The target is a helix-turn-helix family protein from Bacillales, and the sequence used may represent a single domain of it. The binding site combined helical residues with neighbouring loops, placing hydrophobic side chains among charged and polar ones.

Target sequence: MSNKRENLIILRGEKSRREIAAILEITPQMLGAIERGSRTPSLNLAKKIADLYNKPIDDIFFNLKGNEMCLL

Starting nanobody (VHH): EVQLQESGGGLVQAGGSLRLSCAASGSISSYNLVGWYRQAPGKQREVVAVITRRGTKNYVDSVKGRFTISRDNAKNTVYLQMNSLKPEDTAVYYCNVMKFGYGKGDEWGKGTLVTVSS

Modelled complex:
């Protein structure tokens, strides 16, 4: 079972899933699933998310400090 | 805190063009996202076009091929070139700059009305 990607939720902050999903050209349901860890984004979508948040993709999707899993 | 002021709105016939400008009171280069949103009467505000900090542009499907977003960081200005305007483009257009993270907020302009007549 995938862990919740709390860093994505924190990066989105108080902004709605609807707004962010529209910018990413995905559904709010898909964004929610990615944030909850129940779906893994494609490489292209992961790159779009990293570009949006201006973070390295590893900082978002691969928690290298913890090195436990593809957490965060 | 940056303040934003839109200009360039007005009344235009269908098929026409308008260029919106958004002047910022300070630097916008540090924001993750800058862009344009619109709100038609009785509807929720929706994204129209955005530019990420790295320069990637994204558009809502209904305006792709007709609208072009750009920015000039040296002038702290964001532009929206709107071509082939349709009556359904009628809305108040808002400029926005956005940072991400908990406790981070947006800055919004007060809007400029665009009316496209048939």
């Amino acid at each position: 079972m995938s862990n919740k990607r709390e860093n994505l939720i924190i990066l989105r902050g108080e902004k709605s899933r609807r707004e962010i999903a529209a910018i990413l050209e995905i559904t709010p349901q898909m964004l929610g699933a990615i944030e909850r860890g129940s779906r893994t984004p494609s490489l292209n979508l992961a790159k779009k998310i990293a570009d949006l948040y201006n973070k390295p993709i590893d900082d978002i999707f691969f928690n290298l400090k913890g090195n436990e899993m593809c957490l965060l | 805190e940056v303040q934003l002021q839109e200009s360039g709105g007005g009344l235009v016939q269908a098929g026409g063009s308008l260029r919106l400008s958004c002047a910022a009171s300070g630097s916008i280069s540090s924001y993750n996202l800058v862009g344009w949103y619109r709100q038609a009467p009785g509807k929720q505000r929706e994204v129209v076009a955005v530019i990420t900090r790295r320069g990637t542009k994204n558009y809502v499907d209904s305006v792709k091929g007709r609208f072009t977003i750009s920015r000039d960081n040296a002038k702290n200005t964001v532009y929206l070139q709107m071509n082939s305007l349709k009556p359904e483009d009628t809305a108040v257009y808002y400029c926005n700059v956005m940072k991400f993270g908990y406790g981070k907020g947006d800055e919004w302009g007060k809007g400029t009305l665009v009316t496209v007549s048939s």

All structures and binding effects described here were computed, and none was measured. Numbering runs sequentially along each chain rather than following an antibody scheme.

Initially, the binder's CDR2 loop gathered around target D51 and N54, while L33 in CDR1 rested on target I23 and L52. In CDR3, F100 lay against target K15, I20, L52 and Y53, and the loop's backbone hydrogen-bonded to target L11 and K15. Each design was made from and compared with the baseline, the best sequence up to that point.

R54S + Y102Q + D106P gave a large predicted loss. The mutations removed side chains that had touched target D51, N54 and I10, along with a salt bridge to target K15. No reliable binding arrangement emerged, so the damage could not be assigned to one change.

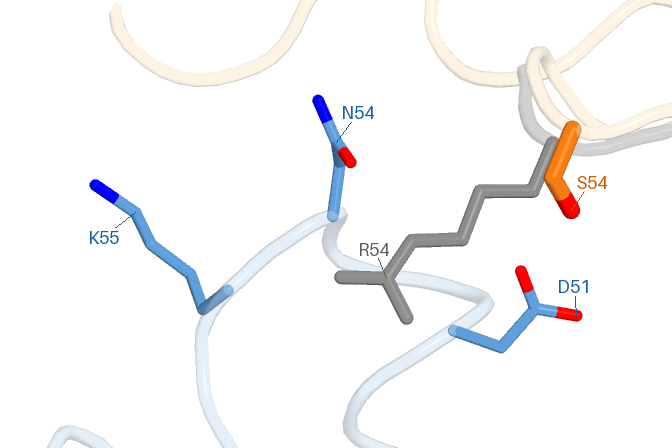
R54S is overlaid on the earlier pose near target D51, N54 and K55, with the old side chain gray, the new one orange and target residues blue. Here and below, any dashes link polar atoms that lie close in one sampled model; the discussion ignores those that don't recur across predictions.

R54S + Y59I ranked better and became the baseline. In CDR2, arginine had leaned on target D51 and hydrogen-bonded to target N54, whereas serine hydrogen-bonded to D51 itself, a natural pairing of hydroxyl and carboxylate. Binder position 59 only grazed target E25 before and after, and the backbone of binder G103 gained a hydrogen bond to target E14. Serine offered the clearer explanation, although neither mutation was tested alone.

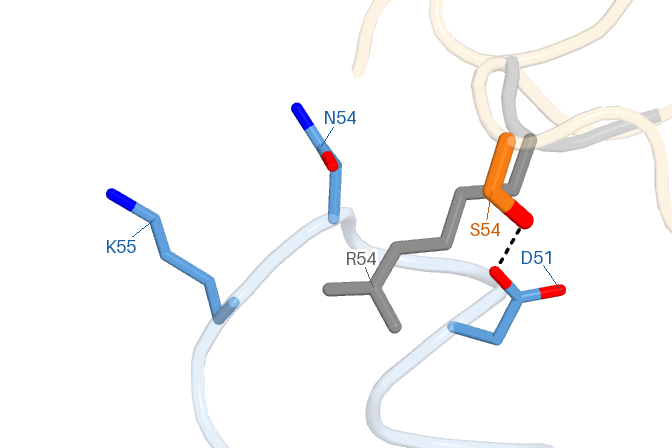
R54S is shown beside target D51, N54 and K55.

L33F + G101D was predicted to be strongly deleterious, leaving no dependable pose. Phenylalanine may have been too bulky where leucine had met target I23 and L52. Alternatively, aspartate may have disturbed the backbone hydrogen bond between binder G101 and target L11 by bringing charge to a hydrophobic spot.

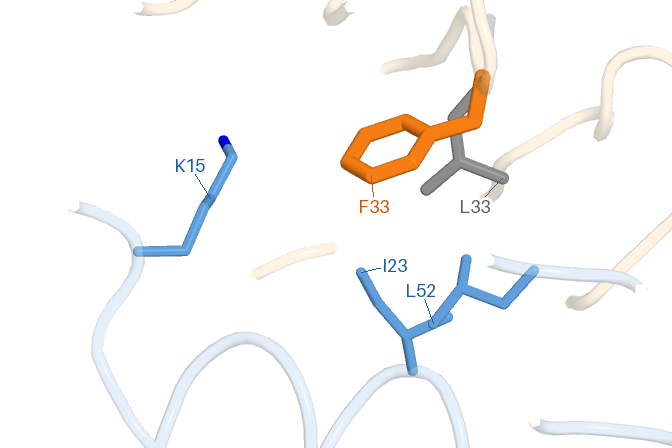
L33F is shown with target K15, I23 and L52.

T52Y + T56Y + F100V + G101R ranked worse. The binder shifted, and although its new Y52 lay against target I23, D51 and L52, binder positions 52, 54 and 56 all lost their hydrogen bonds to target D51. In CDR3, the smaller valine scarcely reached target Y53 and the arginine found no steady partner. New framework contacts, including a salt bridge from binder R45 to target E19, apparently did not compensate.

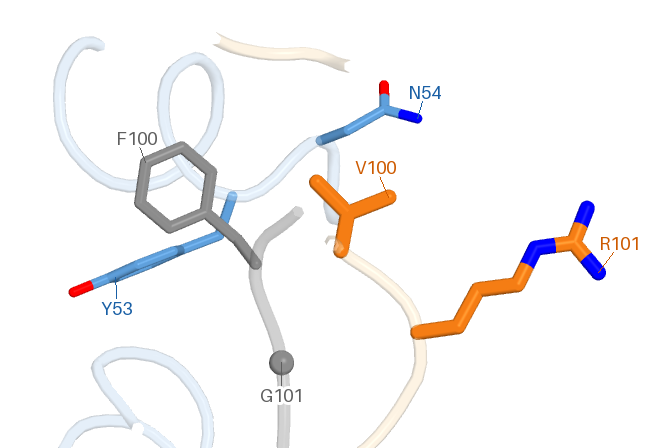
F100V + G101R is shown near target Y53 and N54, with the old binder laid onto the new pose.

N58W + K99W + F100M was expected to reduce affinity sharply. Binder N58 had only brushed target I23 and K48, K99 had bonded to target K15 through its backbone, and F100 had covered a largely hydrophobic patch. Losing that ring or adding bulky tryptophans could have been responsible, but the complex was too uncertain to tell.

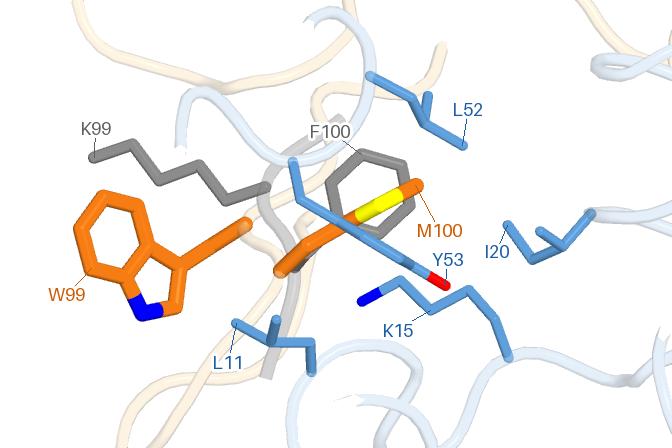
K99W + F100M is shown with target L11, K15, I20, L52 and Y53.

N32D + R53M + Y102P brought a predicted gain and was carried forward. Binder position 32 stayed in light contact, and methionine rested on target N54 as arginine had. Proline kept tyrosine's contact with target I10 but not those with G13 and E14, while binder L33 lost target I23. These contacts did not explain the gain, though proline may have helped by stiffening CDR3.

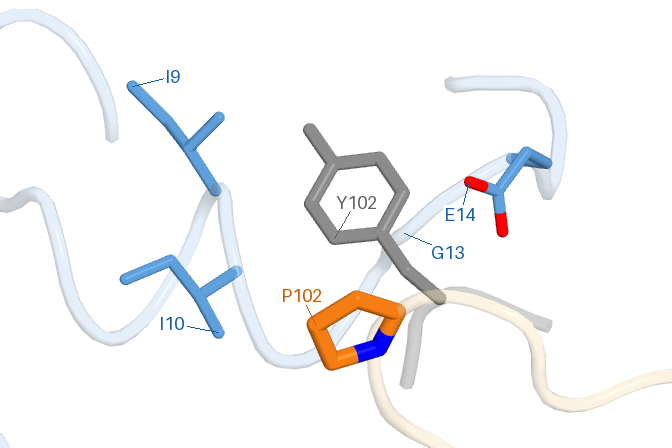
Y102P is shown with target I9, I10, G13 and E14.

D106E was predicted to be neutral and was not kept. Either acid left a negative charge in CDR3 close to target E19, so any repulsion presumably persisted. Added contacts from binder F100 to target L11 and from binder G103 to target E14 made no evident difference.

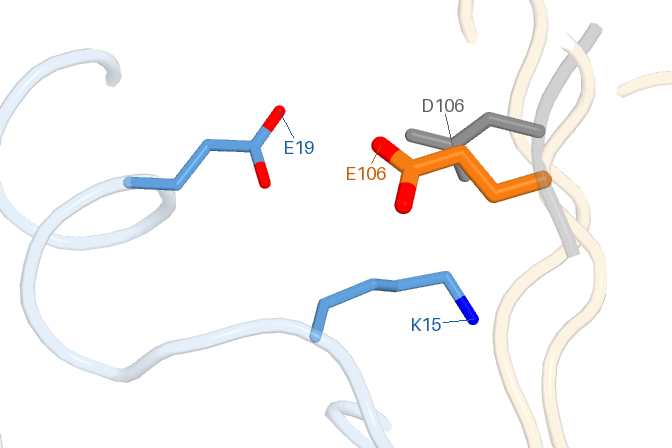
D106E is shown beside target K15 and E19.

L33I + S54T + G101P + K104S produced a predicted loss. Isoleucine and threonine preserved the contacts with target L52 and D51, respectively. Proline traded a backbone hydrogen bond to target L11 for packing, and binder P102 moved from target I10 to R12. Binder positions 99 and 104 both lost their backbone bonds to target K15, which may have outweighed a new hydrogen bond from binder D32 to target N54.

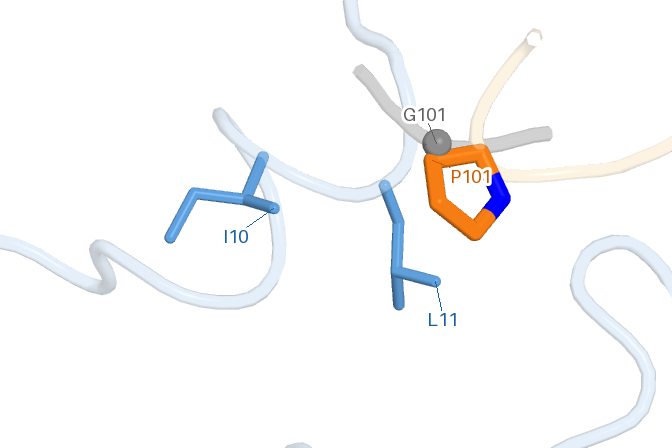
G101P is shown with target I10 and L11.

N58F was expected to enhance affinity and joined the baseline. Where asparagine had barely reached target I23 and K48, phenylalanine packed against both, as well as target D51 and L52. As the only mutation, it earned the credit, probably by burying more nonpolar surface under CDR2. The gain came even though binder T52 and M53 lost their contacts with target D51 and N54.

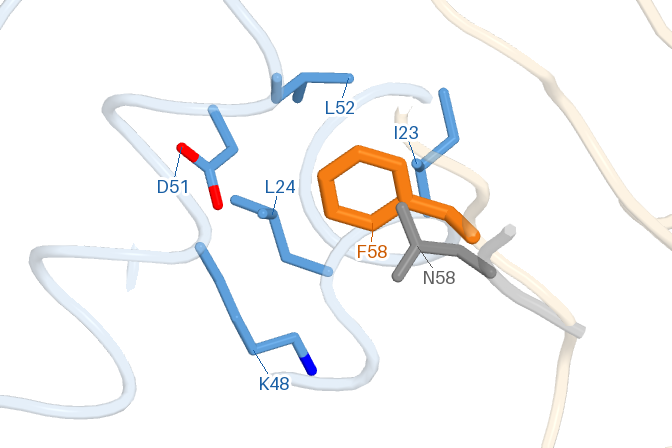
N58F is shown among target I23, L24, K48, D51 and L52.

M98V + K104P + D106E ranked far worse, with no trustworthy pose. Binder M98 had lain against target K15 and E19, and the backbone of binder K104 had bonded to K15. Valine has less reach, while proline restricts the backbone and lacks an amide hydrogen. Because D106E alone had been neutral on an earlier baseline, the other two mutations were the likelier causes.

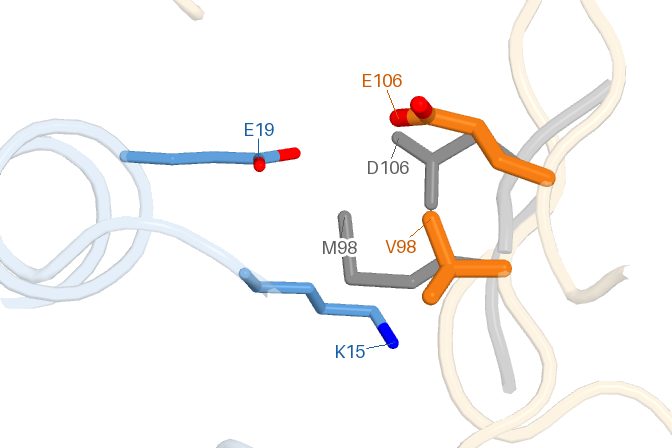
M98V + D106E is overlaid on the earlier pose beside target K15 and E19.

F58R + F100L + G101D + D106E led to a large predicted loss, and the binder could not be placed reliably. The design removed both aromatic rings that had contacted target L52, plausibly weakening hydrophobic packing. It also replaced the glycine bonded to target L11 with aspartate, again without isolating that change.

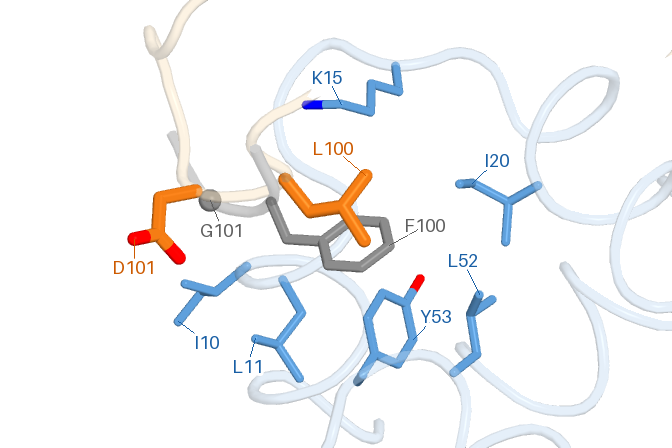
F100L + G101D is overlaid on the earlier pose with target I10, L11, K15, I20, L52 and Y53.

V50T + M98V + F100Y + G101P was predicted to be beneficial and became the baseline. In a shifted pose, binder Y100 packed against target L11 and Y53 and made a backbone hydrogen bond to target K55. Binder T50 settled onto target I23, D32 bonded to target N54 and Y37 met target K15, while F58 left target K48 and D51. Binder V98 and P101 made only slight contact. Both had appeared in poorer designs, a reminder that a losing combination does not condemn each of its members.

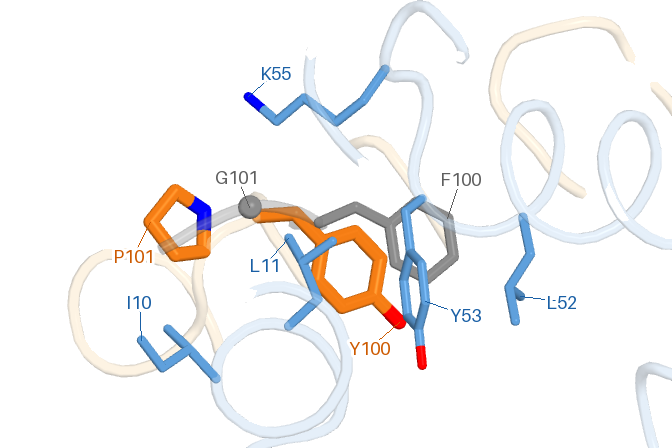
F100Y + G101P is shown with target I10, L11, L52, Y53 and K55, with the old binder laid onto the new pose.

T52L + N96Y + Y100G was expected to reduce affinity greatly. Leucine could not reproduce threonine's side-chain hydrogen bonding near target D51, tyrosine replaced an asparagine bonded to target K15, and glycine removed the ring lying on target L11 and Y53. Without a credible pose, each remained a possible cause.

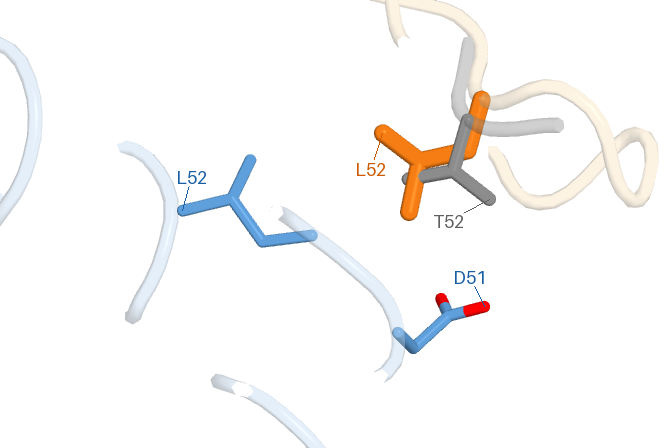
T52L is overlaid on the earlier pose beside target D51 and L52.

D32E + T52A + D106I ranked far worse and yielded no convincing complex. Binder D32 and T52 had hydrogen-bonded to target N54 and D51, respectively, whereas D106 had only skimmed target K15. Losing the threonine hydroxyl was a plausible contributor, consistent with the other designs that replaced it.

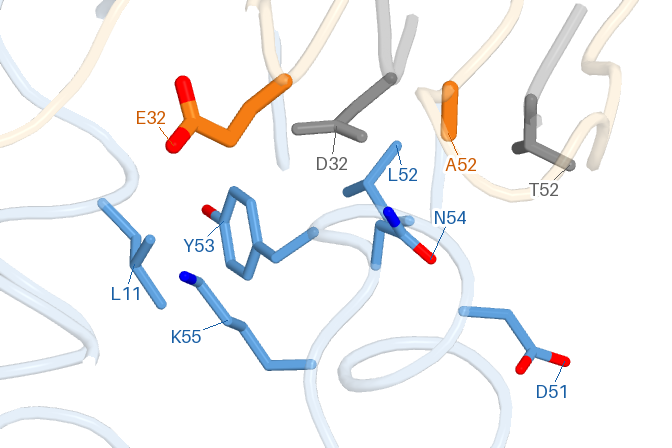
D32E + T52A is shown with target L11, D51, L52, Y53, N54 and K55.

P102Y, which restored the starting residue, caused a large predicted loss on its own. Tyrosine contacted target I10 instead of L11, and binder Y100 lost its backbone hydrogen bond to target K55. This suggested that, in this baseline, proline held CDR3 in a shape that positioned its neighbours.

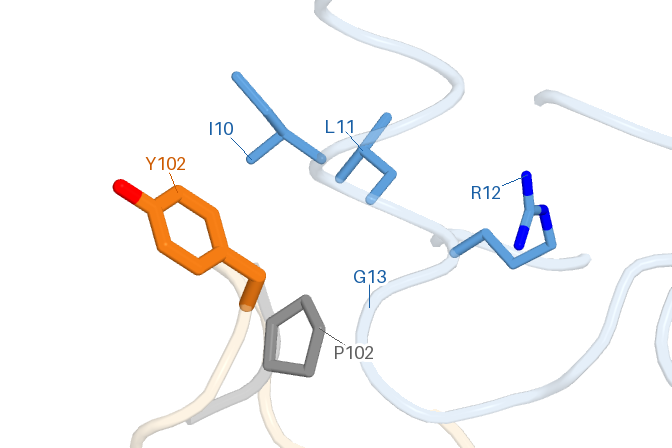
P102Y is shown with target I10, L11, R12 and G13.

D32E + P101T + P102A was predicted to be deleterious. Glutamate preserved the contacts with target N54, but neither proline replacement kept steady contact around target L11. The bond from binder Y100 to target K55 disappeared again, pointing to CDR3 shape as the likelier problem.

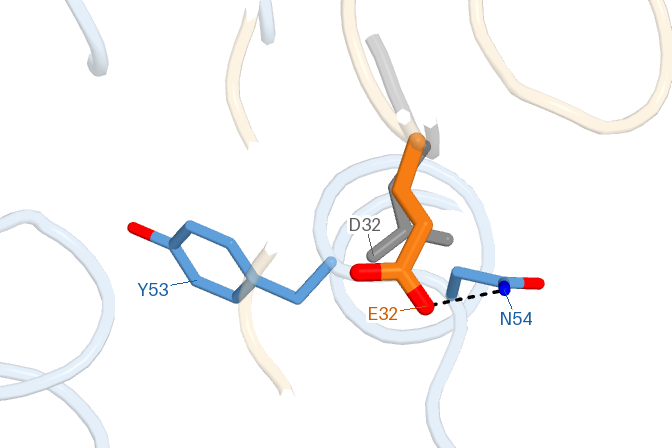
D32E is shown beside target Y53 and N54.

The best design overall carried N32D + V50T + R53M + R54S + N58F + Y59I + M98V + F100Y + G101P + Y102P. It ranked far better than the start, and its interface was predicted with confidence.

Final sequence: EVQLQESGGGLVQAGGSLRLSCAASGSISSYDLVGWYRQAPGKQREVVATITMSGTKFIVDSVKGRFTISRDNAKNTVYLQMNSLKPEDTAVYYCNVVKYPPGKGDEWGKGTLVTVSS

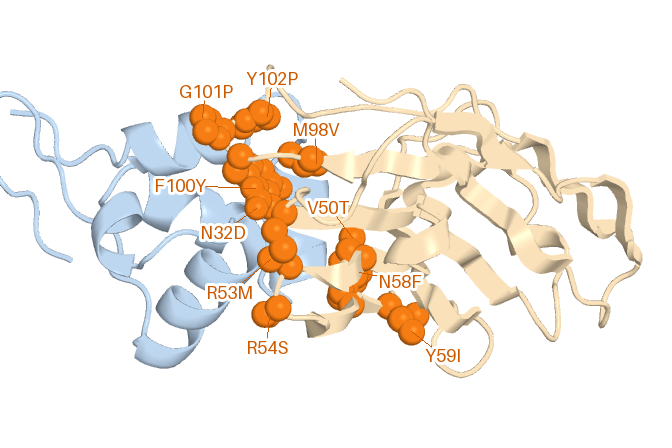
The final complex is shown with the target pale blue, the binder pale orange and side chains that differ from the start as orange spheres.

Against this target, the predictions favored small hydroxyl side chains at binder positions 52, 54 and 56 around target D51, with D32 hydrogen-bonding to target N54. They favored aromatic rings at binder position 58, finally lying on target A22, I23 and E25, and at position 100, on target L11 and Y53, supported by proline at 102. Binder Y37, N96 and W108 surrounded target K15, R45 paired with target E19, and V47 and T50 covered target I23.

Single mutations directly supported only F58 and P102, so the other preferences were inferred from combinations and contacts. With that caution, the predictions argued against replacing binder T52, removing the ring at 58 or 100, placing a charge at 101, or giving up the proline at 102.